Mutations in a minibinder against Herbaspirillum amidophosphoribosyltransferase

The target is an amidophosphoribosyltransferase protein from Herbaspirillum.

Target sequence: MRVNVKALKGRFDRGYALDKHSLLSTPRGHDAFGHLQWNTRRSEVGEALYQFKYRSQQHHVVPLAQAVQSHILPLLPDFRLIVPMPASTLRTRQPVVALAHALATLACKPVCRLLSKSVGKYPLKDLSRRADKDAALAGLLKLHRLVAGPGGWNILLLDDLYDSGASLDAATDVLRTYEKIHEIYVATLTWR

Starting binder: MTEAERREAAARRAIANFKRELIPTGVRLEPEGLQHEFEFERDNYGVTAEMFRAAVAEIEERLR

The two are predicted to dock like this:
Amino acid sequence: MRVNVKALKGRFDRGYALDKHSLLSTPRGHDAFGHLQWNTRRSEVGEALYQFKYRSQQHHVVPLAQAVQSHILPLLPDFRLIVPMPASTLRTRQPVVALAHALATLACKPVCRLLSKSVGKYPLKDLSRRADKDAALAGLLKLHRLVAGPGGWNILLLDDLYDSGASLDAATDVLRTYEKIHEIYVATLTWR
Amino acid sequence: MTEAERREAAARRAIANFKRELIPTGVRLEPEGLQHEFEFERDNYGVTAEMFRAAVAEIEERLR
């Protein structure tokens, strides 16, 4: 799978994305009103993610996990646990969890669902300021102190998309309250 | 394949994944973590309490 790895900025210790979600928009022609139409291509990673997430094409899960293992994990220090980001909406499917388990098999690291979301009363899209989004996200995330032992663990926080980084920063802030966690690394499939 | 057979296969796969992740890694869960994991496996894959208890017993035996 083709990638163009990008280092991510945030409150986490290190983070990378496999590729940009969308590449280039090109003109496709005009509609009946003379408006210019655009043809936007996804990267190979972006297309695989779209097909997996929105078209139920489950066969993309393993290639996506293999790309994370091959192109992101070598850039990170060792870690103990894979922590999936919880779903941002009420869904029966858990695509980030499925990706996490595929990666867990390849990397021989367990998935630990240390984070969950409460059902929020305020959609994040209705909040304009970054500080308001951060506070809302932190209030929605619940930490689960699930793992026995002395701690000192580095973890890999896994998500499908890096955009503003607000959700990953909120998750990082919550995870840093878990005394057993040392460093927090991030892997995403795409950035935007 | 029937719907019941699909559900049973999904539950078996989920249990196999759970064991495969914990046995080689040696990671242990607190009792609250085991409950949290069971609730997820039950709700998403139809894992029964009996299946989950058996998996936990096997993990603990292998890690003793």

All structures and effects here come from comparing computed predictions of the interface, and none is measured.

Trial 1 makes Glu37→Tyr in the binder's second helix, where the glutamate forms a salt bridge with target Arg113. Against the starting design, the variant loses heavily on predicted affinity. It has no reliable modelled position on the target, which suggests that, in this sequence, the charge pair helps hold the binder in place.

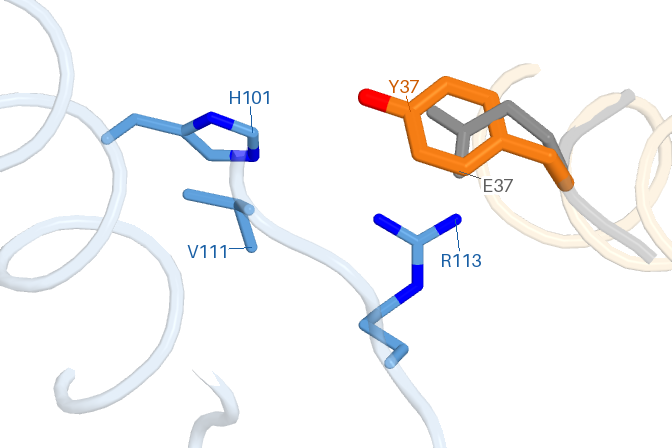
Glu37→Tyr overlaid on the earlier pose, with the old side chain gray, the new one orange, and target His101, Val111 and Arg113 blue. The close-ups each come from a single predicted structure, whose polar contacts are dashed; the text follows the consensus of the predictions, so the two can differ.

Trial 2 makes Glu21→Asp in the first helix. The glutamate hydrogen-bonds to target His101 and the Val111 backbone, and lies against Ala104 and Pro110. With this mutation, binding is predicted to go down. The binder's placement becomes uncertain, perhaps because a charge on so short a side chain suits this partly nonpolar patch poorly.

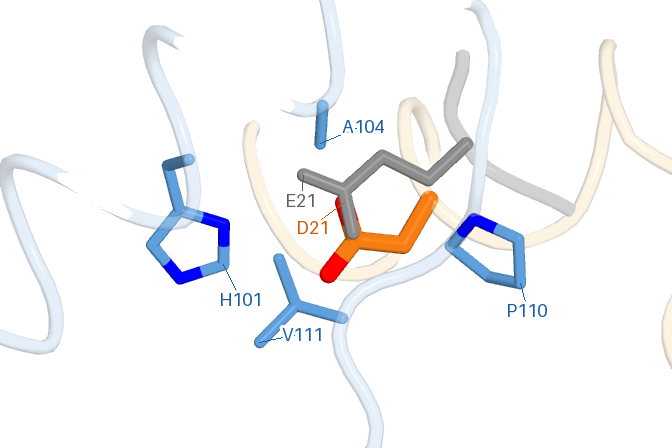
Glu21→Asp beside target His101, Ala104, Pro110 and Val111.

Trial 3 makes Glu30→Pro in the loop between those helices. The glutamate pairs backbone to backbone with target Leu146, touches Leu146 and Ala148, and forms a salt bridge with Lys180. The prediction is strongly unfavorable, and no dependable pose emerges. Proline lacks both a backbone NH and a charge, so it probably disrupts the pairing along with the salt bridge.

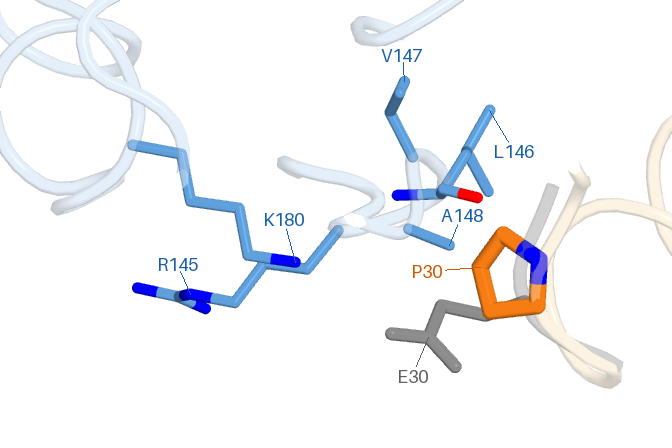
Glu30→Pro overlaid on the earlier pose, near target Leu146, Ala148 and Lys180.

Trial 4 makes Thr25→Trp at the end of the first helix. The threonine rests on target Cys108, Lys109 and Pro110, and its backbone hydrogen-bonds to Arg80. The mutation is expected to yield a looser binder. Its contacts cannot be assigned with confidence, but the indole may be too bulky for this spot.

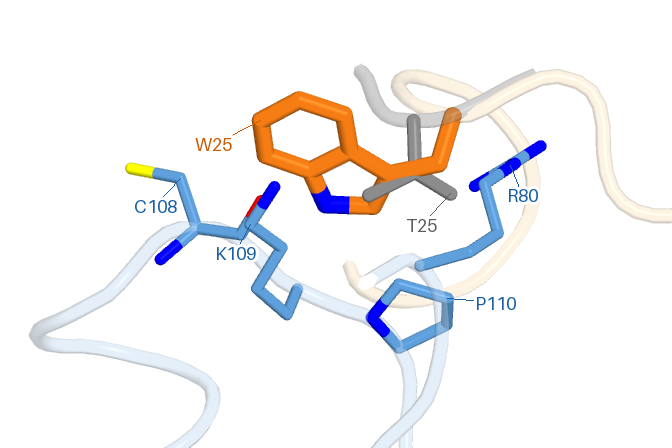
Thr25→Trp with target Arg80, Cys108, Lys109 and Pro110.

Trial 5 makes Phe40→Tyr in the second helix, where the ring lies against target Gln94, Val97 and Arg113. The variant roughly ties with the current lead on predicted affinity and is not kept. Tyrosine still touches Gln94 and Arg113 and adds a hydrogen bond to Gln94, but gives up Val97. The gain and loss plausibly cancel.

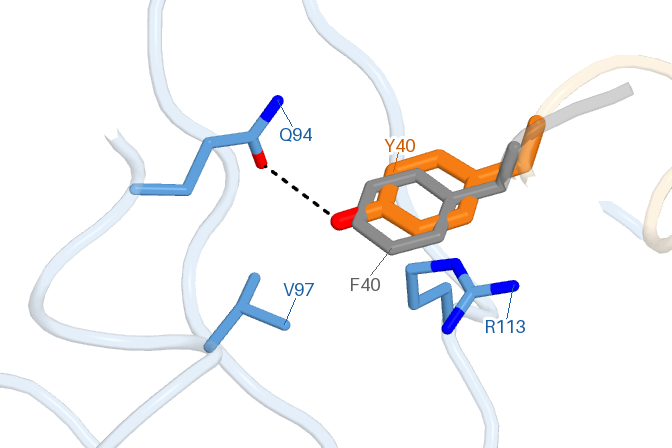
Phe40→Tyr with target Gln94, Val97 and Arg113.

Trial 6 makes Phe40→Leu, removing the ring from that same patch. Binding is predicted to fall sharply, and the binder finds no clear placement. Given the tyrosine result, the site seems to need a broad aromatic face, which a smaller aliphatic group cannot supply.

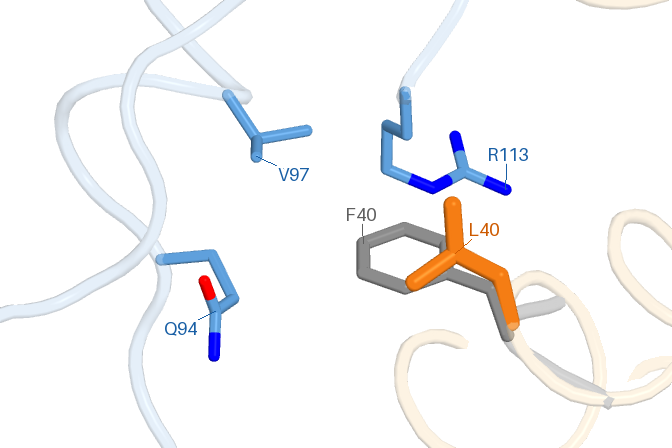
Phe40→Leu overlaid on the earlier pose, near target Gln94, Val97 and Arg113.

Trial 7 combines Gly26→Glu + Arg28→Tyr + His36→Leu. In the binder's loop, Gly26 grazes target Arg80 and Arg28 pairs backbones with target Ala148. His36, in the second helix, hydrogen-bonds to the backbone of target Arg113 and touches His144 and Leu146. The set is computed to be highly unfavorable, with no trustworthy pose. Losing glycine's flexibility or histidine's hydrogen bond could matter, but the effects cannot be separated.

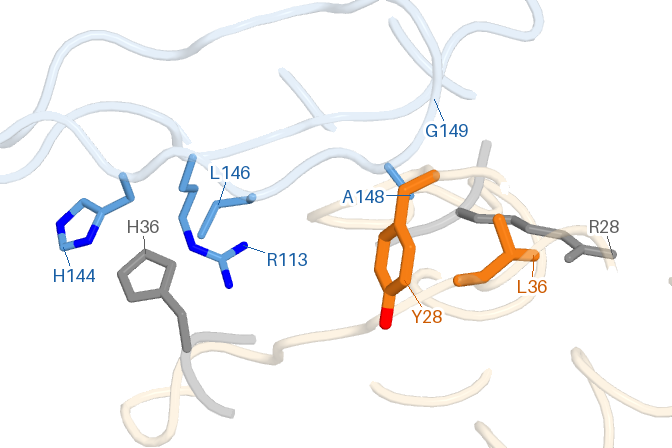
Arg28→Tyr and His36→Leu overlaid on the earlier pose, near target Arg113, His144, Leu146 and Ala148.

Trial 8 makes Arg28→Ile, at the loop residue whose backbone bonds to target Ala148. This yields a looser binder in the prediction. Isoleucine keeps the bond and adds packing against Ala148, while binder Val27 loses contact with target Leu81. The branched side chain may nudge the loop, costing more next door than it gains locally.

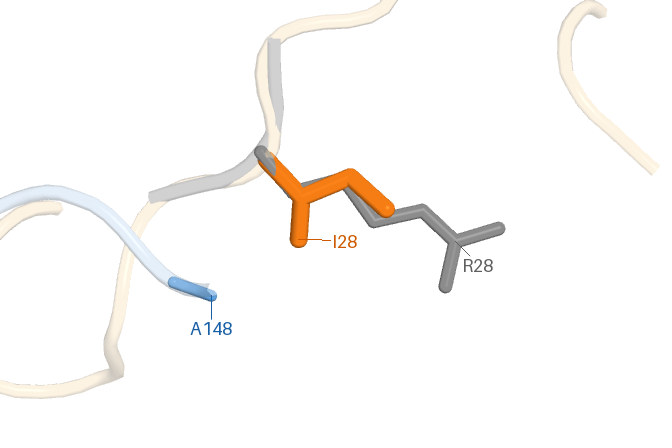
Arg28→Ile beside target Ala148.

Trial 9 makes Glu30→Asp, shortening the residue that lies along target Leu146 and Ala148 and reaches Lys180. Against the current lead, the variant loses on predicted affinity, and its pose is uncertain. Since the charge is unchanged, glutamate's reach probably matters.

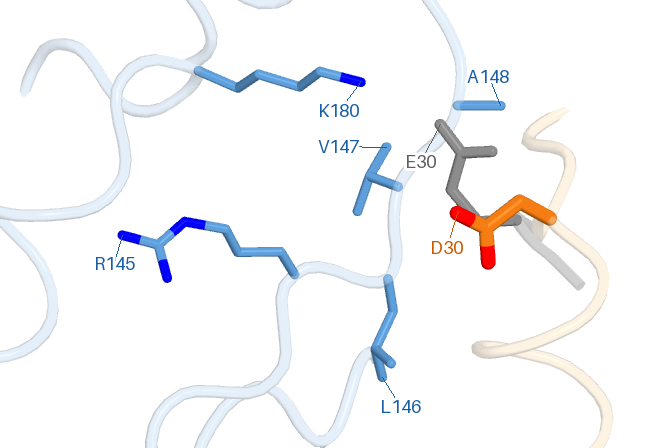
Glu30→Asp with target Leu146, Ala148 and Lys180.

Trial 10 combines Glu21→Lys + Glu37→Asp + Phe40→Met. These positions supply, respectively, the hydrogen bonds to target His101 and Val111, the salt bridge to Arg113, and the ring against Gln94, Val97 and Arg113. Binding is expected to drop steeply, and no convincing complex is modelled. The reversed charge, the shorter acid and the missing ring could each contribute.

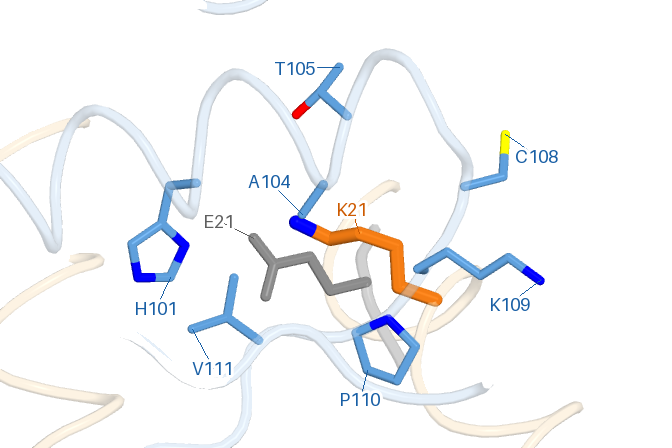
Glu21→Lys near target His101, Ala104, Pro110 and Val111.

Trial 11 makes Glu21→Asn, again replacing the glutamate bonded to target His101 and the Val111 backbone. The predicted effect is favorable, and this variant replaces the starting design as the current lead. Asparagine keeps the backbone bond and the packing on Pro110 and Val111, but drops the His101 bond. Binder Thr25 and Val27 also lose touch with target Cys108 and Leu81, respectively, so added contact does not explain the gain. The contrast with similarly sized aspartate suggests that a neutral amide, which can donate hydrogen bonds and is easier to bury, fits better here.

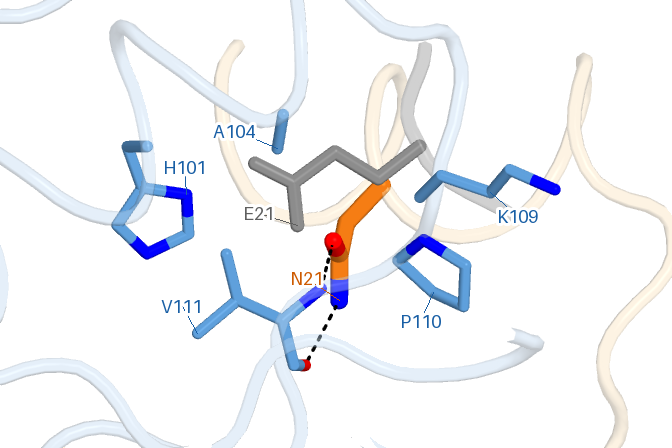
Glu21→Asn with target His101, Ala104, Pro110 and Val111.

Trial 12 makes Glu41→Met at a second-helix position that only brushes target Arg113. Predicted binding stays about level with the current lead, and the mutation is not kept. Methionine makes no lasting contact, although binder Asn17 now touches target His101. Position 41 probably lies too far out to matter much.

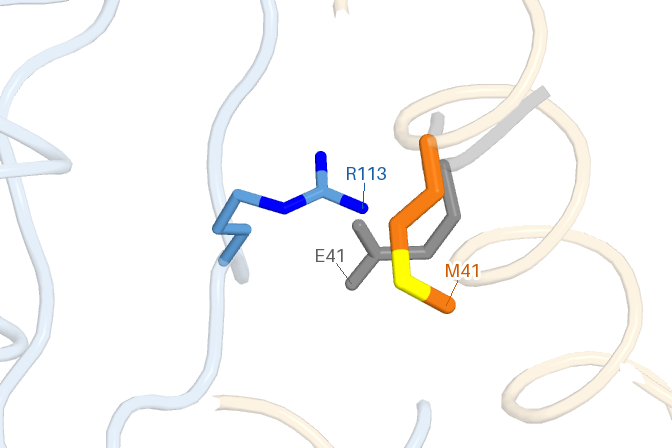
Glu41→Met near target Arg113.

Trial 13 combines Glu37→Asp + Phe40→Ile + Tyr45→Gln in the second helix. It alters the salt bridge to target Arg113, the ring against Gln94, Val97 and Arg113, and a tyrosine that skims Gln94 and Val97. The variant loses to the current lead by a wide margin on predicted affinity and cannot be placed reliably. This fits a need for an aromatic residue at position 40, though the other mutations may share the blame.

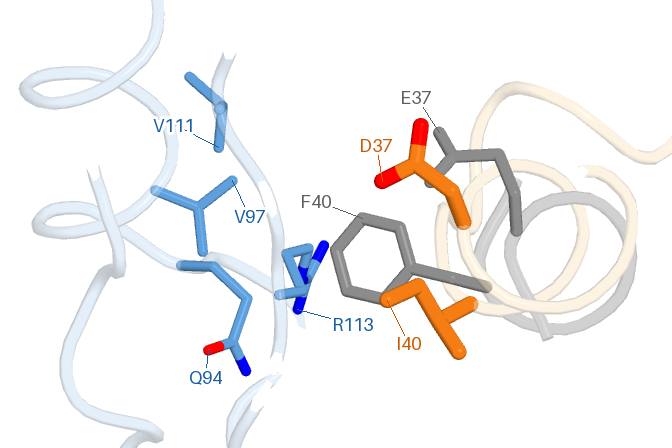
Phe40→Ile and Glu37→Asp with target Gln94, Val97, Val111 and Arg113.

Trial 14 makes Leu29→Ile in the loop, where leucine lies against target Val147 in the starting model. Binding is predicted to go up, and the current lead now carries Asn21 and Ile29. Isoleucine itself only grazes target Leu146, but binder Glu30 gains contact with target Val147. The benefit may be indirect, with branching near the backbone adjusting how the loop lies.

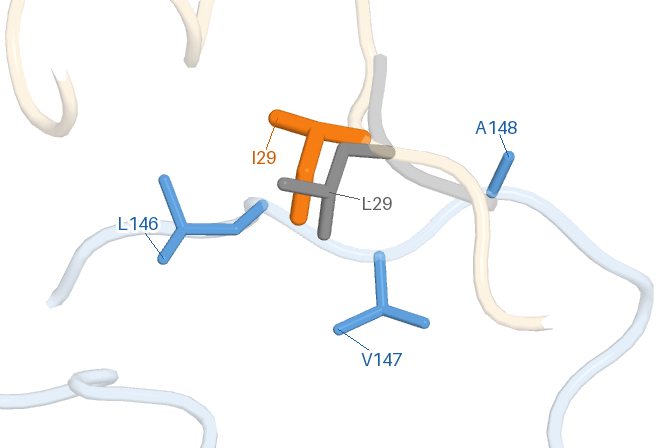
Leu29→Ile with target Leu146, Val147 and Ala148.

Trial 15 combines Gly26→Ala + Ile29→Leu + Asp43→Glu. The loop residues lightly touch target Arg80 and Leu146, respectively, while Asp43 in the second helix has no stable contact. The combination is predicted to be unfavorable and is dropped. Leu29 settles against target Leu146, Ala26 stays marginal and Glu43 remains unengaged. Binder Glu30 loses target Val147, and binder Asn21 loses a contact it makes with target His101 in the current lead. Undoing the previous mutation probably accounts for some of the decline.

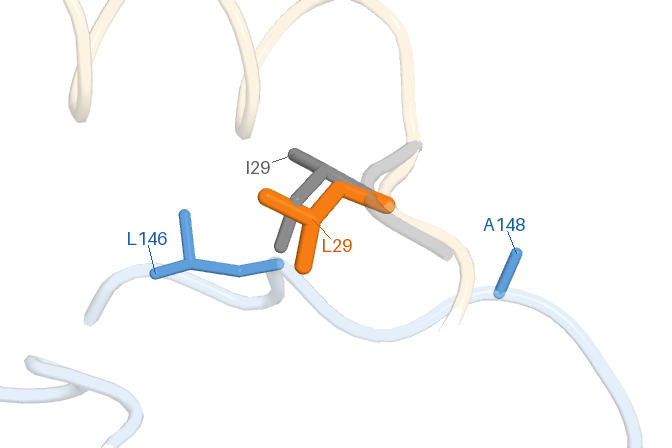
Ile29→Leu with target Leu146 and Ala148.

Trial 16 combines Asn21→Gln + Ile29→Leu + Glu37→Tyr. The asparagine touches target His101, Pro110 and Val111 and bonds to the Val111 backbone, the isoleucine grazes Leu146, and the glutamate pairs with Arg113. Together the mutations are predicted to yield a much tighter binder, which becomes the current lead.

The binder shifts on the target. Tyr37 takes over the patch at target His101, Pro110 and Val111, including the backbone hydrogen bond. Gln21 moves to target Ala104, Cys108, Lys109 and Pro110, and Leu29 meets target Cys112. Binder Asn17, Leu22 and Val27 gain contacts with target Thr105, Pro110 and Leu81, respectively. In exchange, the salt bridges to target Arg113 and Lys180 disappear, Glu30 leaves target Val147, and His36 leaves target His144. The new packing plausibly outweighs these losses. Tyr37 alone is very damaging in the starting design, so its value appears to depend on the surrounding sequence and pose, and no single mutation can take the credit.

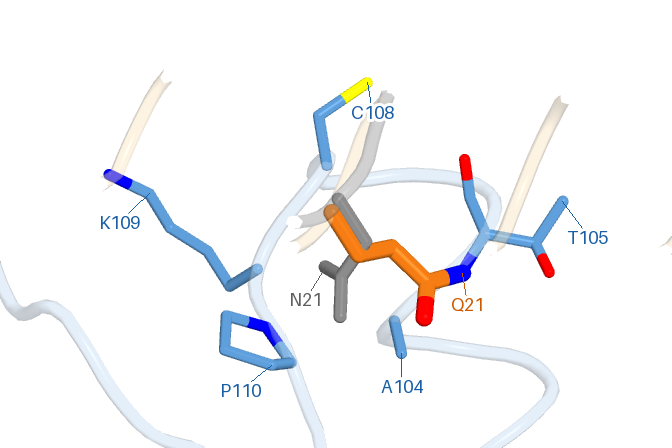
Asn21→Gln with the old binder overlaid on the new pose, near target Ala104, Thr105, Cys108, Lys109 and Pro110.

This design is the best overall, with far better predicted binding than the start. Because position 29 is leucine again, its net change is Glu21→Gln + Glu37→Tyr.

Final binder: MTEAERREAAARRAIANFKRQLIPTGVRLEPEGLQHYFEFERDNYGVTAEMFRAAVAEIEERLR

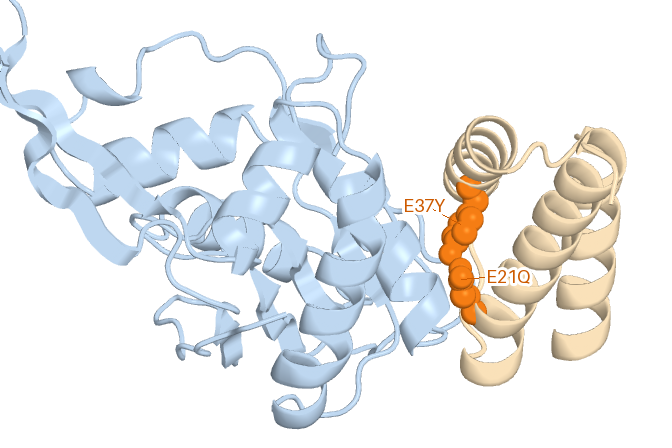
The whole final complex, with the target pale blue, the binder pale orange, and the changed side chains Gln21 and Tyr37 as orange spheres.

The predictions favor a binder that covers the target surface around His101, Pro110 and Val111 with neutral side chains and offers a hydrogen bond to the Val111 backbone. Asn21 does this in the original pose, and Tyr37 accompanied by Gln21 does it in the preferred, shifted one. They also favor an aromatic ring at binder position 40, which ends up against target Val97, Ala98 and His101, and compact Thr25 and nonpolar Leu22 and Val27 around target Pro110. In both poses, the backbones of binder residues 28 and 30 pair with target Ala148 and Leu146.

The predictions argue against Asp21, Trp25, Ile28, proline or aspartate at 30, a nonaromatic residue at 40, and Tyr37 while Glu21 remains. These cautions, like the benefit of Ile29, come from designs that precede the shift and are untested in the new pose.